The starting design is a 123-residue nanobody against Dabb, a stress responsive alpha-beta barrel domain protein from Aquitalea.

Target: MLQHSVLIRFLPAATAEDIARISQHLASLSRQIPDILTLGGGPDVSPDVSPEGLQHGFTHGWLVQFVDAAARDAYLIHPAYQACVATLKPFVDDVLVCDFAVN

Starting nanobody: EVQLLESGGGEVQPGGSLRLSCAASGFTSGILAMSWYRQAPGKQREWVSTILRDGSTRYAESVKGRFTISRDNAKNTLYLQMSSLRAEDTAVYYCAKAIVNTRRDLLTPPFYWGQGTLVTVKP

Computed backbone of the complex, before any changes:
């Protein structure tokens, strides 16, 4: 299996309502993109409360699982995913993407 | 300089066949995917088919069973074999290529587009 992991730091102007709407769009991808095995995400709930903690300022994470790299590549170019990213981009300060095999 | 050039469009009767080609040049980055899209007059551009870097293929439901995507890596050329053509297949067909980006901060791969080739299906 392949784990596609995304960490997001939202801009200060992003409201809780904006983030909720974006989360709803992301959650809907599992219904639109058949290559997705599982999709989930949410706010950082780590116990480190310092701004310089191990989360490095990232406030939200999303995890998407695929059977293999081909399924992940199909997802990355899928029109539904691209539309979702277009909605997300204006609210993002920084993003980190890390993909790895799960065994 | 990256260039994508489509060819093979034309007029065809319903039930007919066409083979589209897309020649690619100037690419230095790894390929993630090569795709066909189409745009009918007055409509949004829609995805048709994709071949991924491992050779696996994906198709829009509306063309599944009628269209076949393939590539020739030696010639750096993408193909779309279209059969059983219908009036609703009339559109400008675009070749697209997504490249692998090793940057960790990019949510979508960079896309490159051709100028398109017109396919007209008429009685």
């Amino acid at each position: 299996m392949l784990q596609h992991s995304v960490l997001i730091r939202f801009l200060p102007a992003a409201t809780a309502e904006d983030i909720a709407r974006i989360s709803q769009h992301l959650a809907s991808l599992s219904r639109q993109i058949p290559d997705i095995l599982t999709l989930g995400g949410g706010p950082d709930v780590s116990p480190d409360v310092s701004p310089e903690g191990l989360q490095h300022g990232f406030t939200h994470g999303w995890l998407v699982q695929f059977v293999d790299a081909a399924a992940r590549d199909a997802y990355l170019i899928h029109p539904a995913y691209q539309a979702c990213v277009a909605t997300l981009k204006p609210f993002v300060d920084d993003v980190l993407v890390c993909d790895f095999a799960v065994n | 300089e990256v260039q994508l050039l489509e060819s093979g469009g034309g007029e065809v009767q319903p039930g007919g066949s066409l083979r589209l080609s897309c020649a690619a040049s100037g690419f230095t980055s790894g390929i993630l995917a090569m795709s066909w899209y189409r745009q009918a007059p007055g409509k949004q551009r829609e995805w048709v088919s994709t071949i991924l870097r491992d050779g696996s293929t994906r198709y829009a439901e509306s063309v599944k069973g009628r269209f076949t995507i393939s590539r020739d890596n030696a010639k750096n050329t993408l193909y779309l074999q279209m059969s059983s053509l219908r009036a609703e297949d009339t559109a400008v067909y675009y070749c697209a290529k997504a490249i692998v980006n090793t940057r960790r901060d990019l949510l979508t791969p960079p896309f490159y587009w051709g100028q398109g080739t017109l396919v007209t299906v008429k009685p």

The binder sits mainly against the target's helices. Its Ala33 (CDR1), Thr50 (CDR2) and Phe111 (CDR3) gather around target Ile77, while framework Trp47 rests on target Pro79. CDR2 supplies two salt bridges, and CDR3 reaches toward a strand. Numbering is sequential along each chain, and all mutations are in the binder.

All structures and outcomes are computed predictions, none confirmed by experiment. Each design is compared with the template, the best design so far.

## Design 1

Is Arg58Tyr predicted to be better, worse or tied? Worse. In CDR2, Arg58 forms a salt bridge with target Asp35. The variant cannot be placed reliably, plausibly because neutral tyrosine cannot replace that charge pairing.

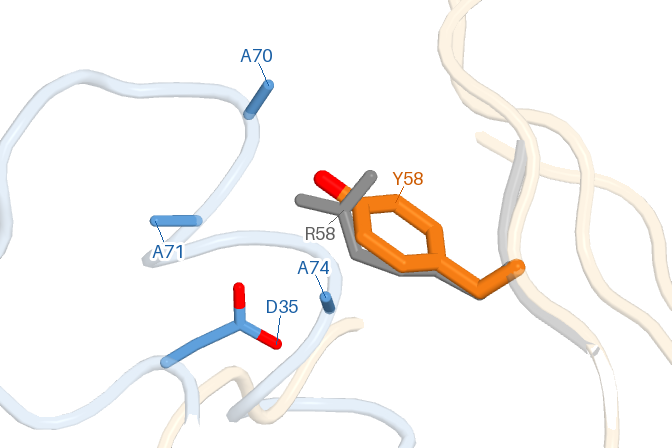
Arg58Tyr overlaid on the template's pose, with the old side chain gray, the new one orange and target residues, including Asp35, blue. Dashes in these pictures mark polar contacts in a single prediction; some don't hold up in repeat predictions, and the text doesn't count them.

## Design 2

How does Arg104Leu + Asp105Gly compare with the template? It is predicted to underperform. Both original CDR3 residues only graze the strand around target Val95, and the variant finds no convincing fit. Such faint contacts do not explain the loss.

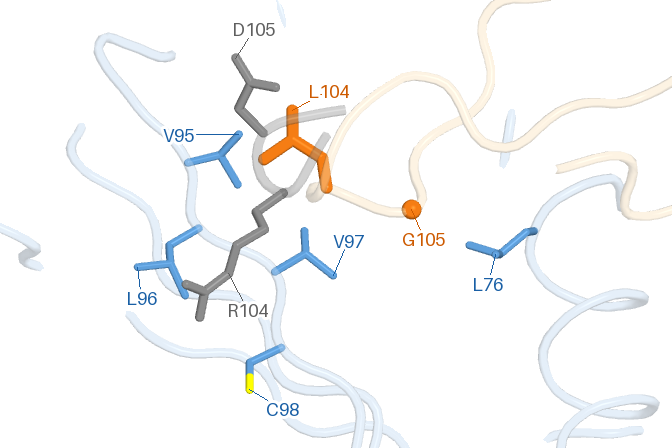
Arg104Leu + Asp105Gly overlaid on the template's pose near target Val95, Leu96 and Val97.

## Design 3

In what direction, if any, does Phe111Asp move predicted binding? Downward. Phe111 lies against target Ile77, and with aspartate the binder's placement becomes uncertain. A short, charged side chain probably makes a poor partner for isoleucine.

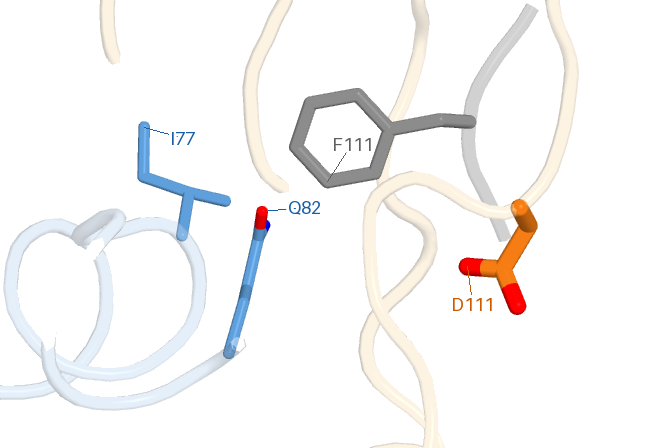
Phe111Asp beside target Ile77 and Gln82.

## Design 4

Should Ser56Thr + Leu107Gly count as a gain in binding? No, it is predicted to lose binding. Ser56 in CDR2 only brushes target Ala70, but Leu107 in CDR3 nestles among target Val85, Leu88 and Val95, with a backbone hydrogen bond to target Tyr81. No dependable pose emerges. Losing leucine's hydrophobic bulk is the likelier cause, though neither mutation is tested alone.

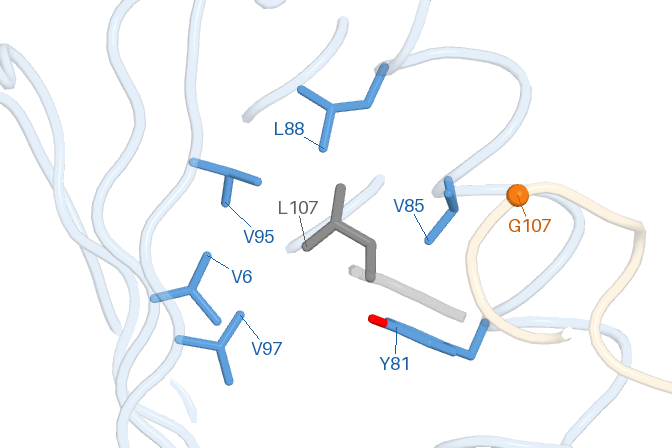
Leu107Gly overlaid on the template's pose among target Tyr81, Val85, Leu88 and Val95.

## Design 5

How does Asp54Ser + Ser56Asp + Leu106Phe fare against the target? It fares better in the prediction and becomes the template. CDR2 positions 54 and 56 skim target Ala70 before and after. In CDR3, Leu106 has no steady partner, whereas Phe106 meets target Val97. That added packing may help, but its effect cannot be separated from the relocated negative charge.

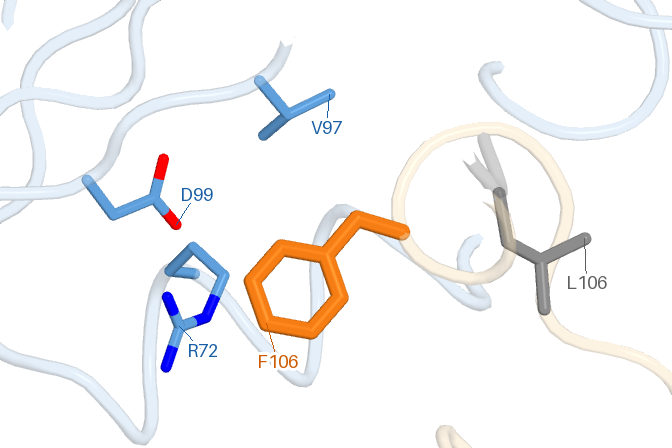
Leu106Phe near target Arg72, Val97 and Asp99.

## Design 6

Which describes Phe111Tyr: better, worse or a tie? Worse, as modelled. Phe111 now touches target Ile77 and Gln82, and the tyrosine variant has no clear placement. Tyrosine adds only a hydroxyl, suggesting little tolerance here for extra length or polarity.

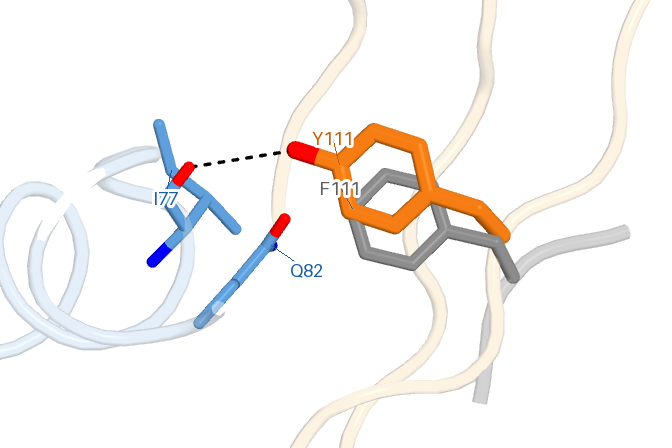
Phe111Tyr beside target Ile77 and Gln82.

## Design 7

How does Leu107Phe measure up to the template? It is predicted to outperform it and is carried forward. Phe107 keeps the backbone hydrogen bond to target Tyr81 and the packing against target Leu88 and Val95, while binder Leu32 gains contact with target Ile77. The larger ring may fill this hydrophobic patch more completely.

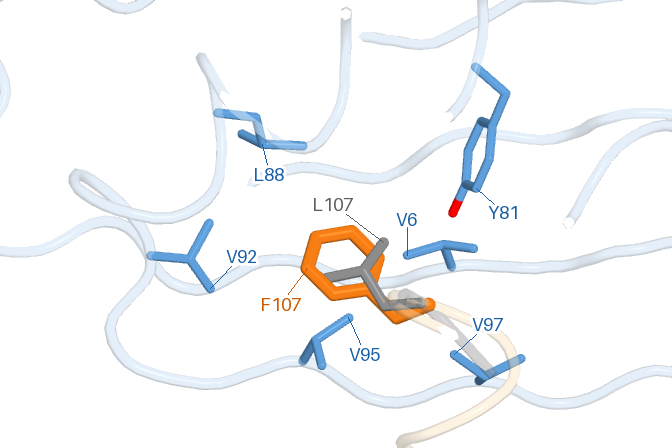
Leu107Phe among target Tyr81, Leu88 and Val95.

## Design 8

Which way, if at all, does Leu52Phe shift computed binding? Down. Leu52 in CDR2 sits against target Ala70, Asp73 and Ala74, and phenylalanine trades the first of these for target Ile77. CDR3 gains contacts, but binder Leu32 and Ala33 lose target Ile77, and binder Trp47 leaves target Pro79. The ring seems to displace its neighbors.

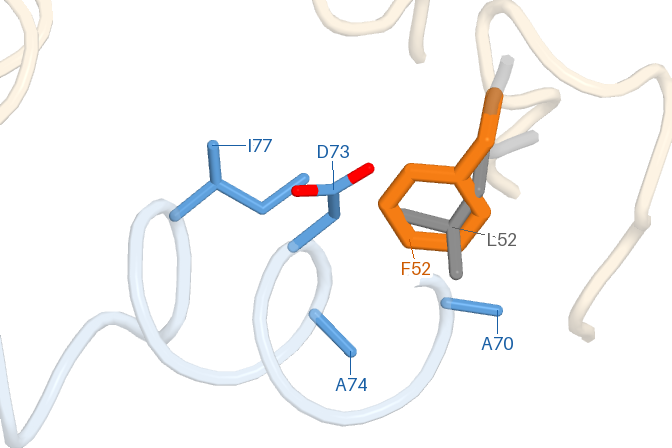
Leu52Phe near target Ala70, Asp73, Ala74 and Ile77.

## Design 9

Is Arg53Val + Ser54Phe + Phe111His a gain-of-binding variant? No, predicted binding falls sharply, with no trustworthy pose. Valine removes the salt bridge from CDR2 Arg53 to target Asp73, phenylalanine adds bulk near target Ala70, and histidine makes a partner of target Ile77 more polar. Any of these could contribute.

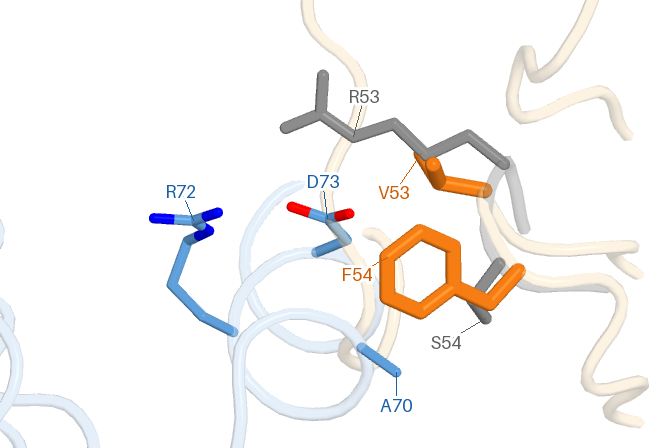
Arg53Val + Ser54Phe overlaid on the template's pose near target Ala70, Arg72 and Asp73.

## Design 10

How does Leu52Ile fare? Far worse, by prediction. Leucine's fit against target Ala70, Asp73 and Ala74 gives way to an uncertain placement. Isoleucine is the same size but branches nearer the backbone, so shape probably matters here.

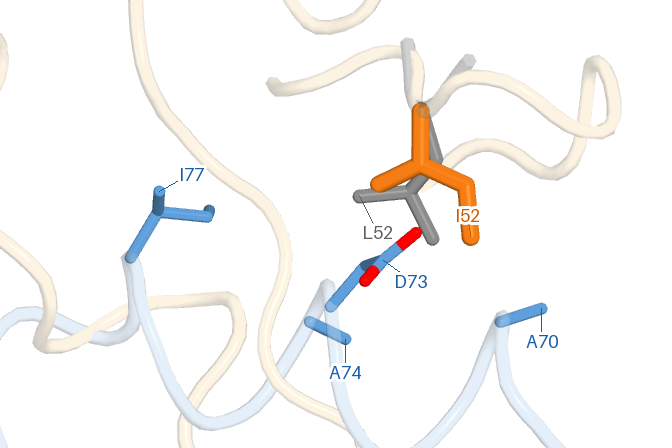
Leu52Ile overlaid on the template's pose against target Ala70, Asp73 and Ala74.

## Design 11

Does Arg53Asn + Arg104Met rate as better, worse or tied? The prediction is worse. In this template, Arg53 pairs with target Asp73 and Arg104 with target Asp94. Asn53 has no lasting contact, while Met104 touches target Asp94 and Val95 but carries no charge. Losing the salt bridges likely outweighs any relief of repulsion between binder Arg53 and target Arg72.

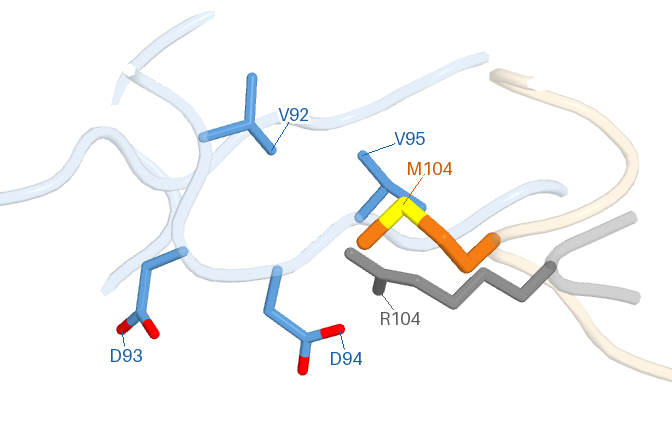
Arg104Met beside target Asp94 and Val95.

## Design 12

How does Leu52Tyr + Arg53Asn perform relative to the template? It is expected to underperform by a wide margin. Tyr52 loses target Ala70, which binder Asp56 picks up, and Asn53 gives up the bridge to target Asp73. As with Leu52Phe, binder Leu32 and Ala33 leave target Ile77 and binder Trp47 leaves target Pro79, again suggesting crowding by a ring.

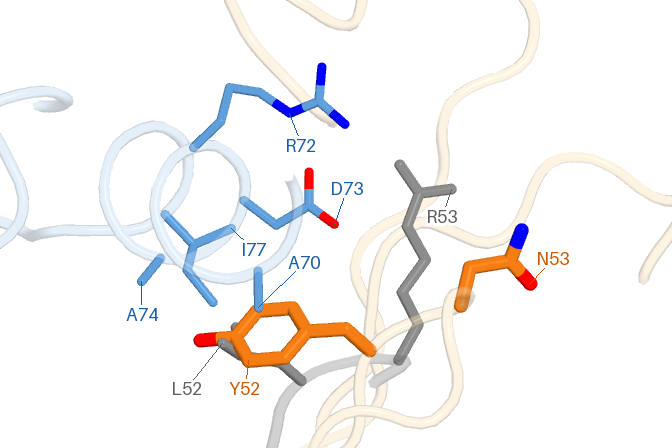
Leu52Tyr + Arg53Asn near target Ala70, Arg72, Asp73 and Ala74.

## Design 13

Where, if anywhere, does Phe106Leu + Thr108Asn take predicted binding? Upward, and both mutations join the template. In CDR3, Phe106 by now lies on target Arg72 and Leu76, whereas the restored leucine meets target Arg72 and Val97. Asn108 keeps threonine's contact with target Val85 but drops target Lys89. Binder Arg103 gains a hydrogen bond to the backbone of target Val97, so the loop may settle better along the strand, though neither mutation can be credited alone.

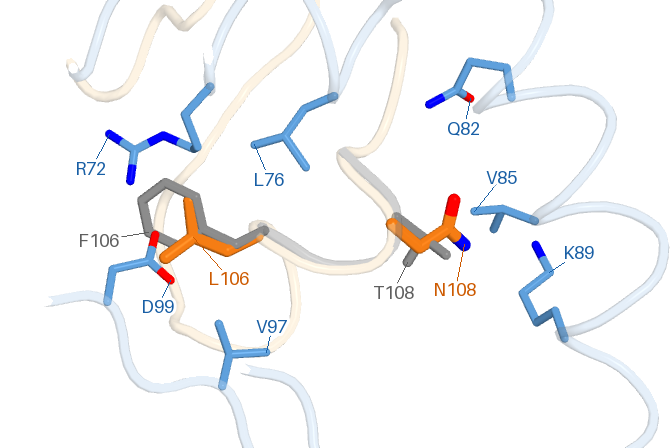
Phe106Leu + Thr108Asn near target Arg72, Leu76, Val85, Lys89 and Val97.

## Design 14

Does Leu52Phe + Asp56Asn + Asn108Gly qualify as a gain in binding? No, the computed loss is large, and the pose is unresolved. Leu52 gives way to a ring already disfavored alone, and glycine removes the side chain beside target Val85, perhaps loosening CDR3. Asp56 hardly reaches target Ala70, so its role is unclear.

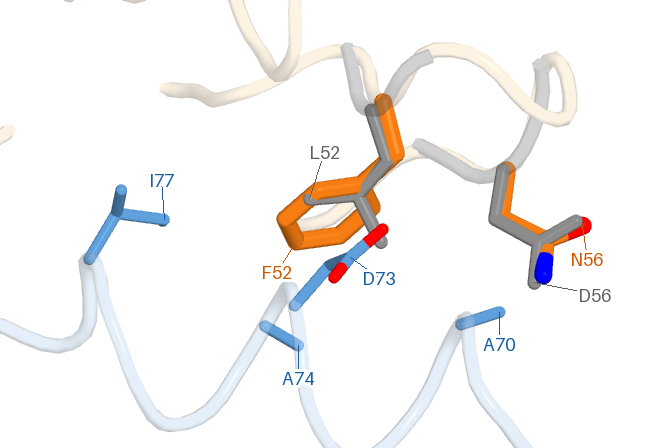
Leu52Phe + Asp56Asn overlaid on the template's pose near target Ala70, Asp73 and Ala74.

## Design 15

How does Thr50Gln fare beside the template? It is predicted to fare far worse. Thr50 rests on target Ile77, and the variant yields no reliable arrangement. Glutamine is probably too long for this closely surrounded spot.

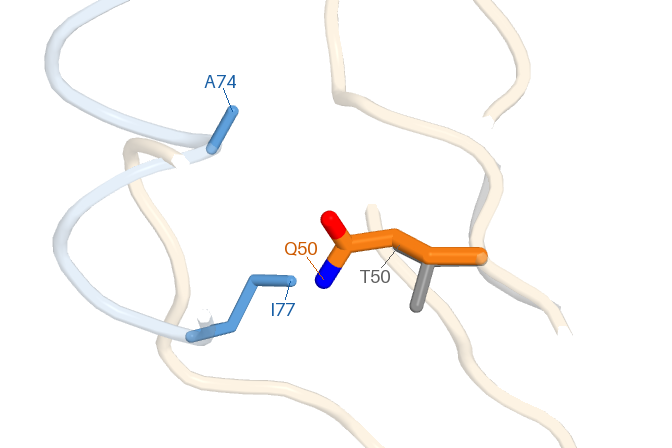
Thr50Gln overlaid on the template's pose beside target Ala74 and Ile77.

## Design 16

Is Arg104Ala + Leu106Asp + Pro109Arg better, worse or a tie? Far worse in the prediction, with no settled pose. Alanine removes the bridge to target Asp94, aspartate replaces the leucine lying on target Arg72 and Val97, and arginine replaces the CDR3 proline on target Leu76. Charges facing hydrophobic residues may hurt, but the effects cannot be separated.

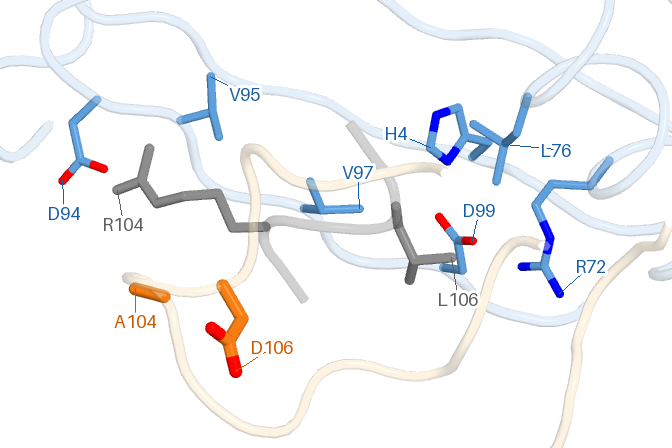
Arg104Ala + Leu106Asp overlaid on the template's pose near target Arg72, Asp94, Val95 and Val97.

## What this target wants

The best overall is design 13, which differs from the start by Asp54Ser + Ser56Asp + Leu107Phe + Thr108Asn. It is predicted to be far better than the starting design, with moderate confidence in its interface.

Final nanobody: EVQLLESGGGEVQPGGSLRLSCAASGFTSGILAMSWYRQAPGKQREWVSTILRSGDTRYAESVKGRFTISRDNAKNTLYLQMSSLRAEDTAVYYCAKAIVNTRRDLFNPPFYWGQGTLVTVKP

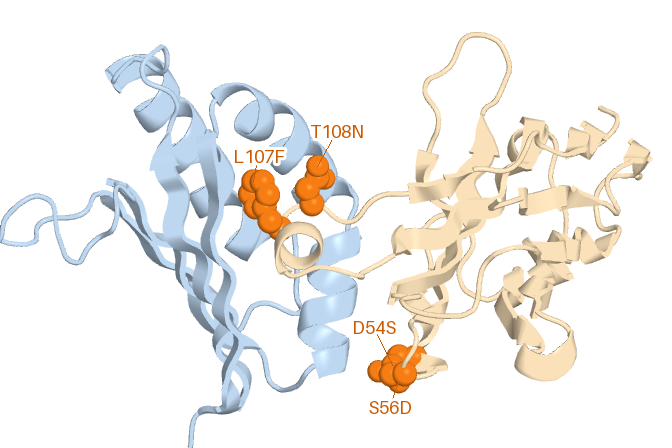
The final complex, with the target pale blue, the binder pale orange and side chains that differ from the start as orange spheres.

The predictions favor a close fit along the target's helices: compact Thr50 and nonpolar Phe111 against target Ile77, and Leu52 against target Ala70, Asp73 and Ala74. They favor a large hydrophobic side chain at binder position 107, facing target Leu88 and Val95, with phenylalanine ahead of leucine. Binder Leu106 and Asn108 are supported as a pair.

They also favor keeping binder arginines 53, 58 and 104 opposite target Asp73, Asp35 and Asp94, respectively, although only Arg58 is tested alone. In the binder, they argue against rings or isoleucine at 52, glutamine at 50 and added polarity at 111, and, less directly, against glycine or new charges where CDR3 packs against the target.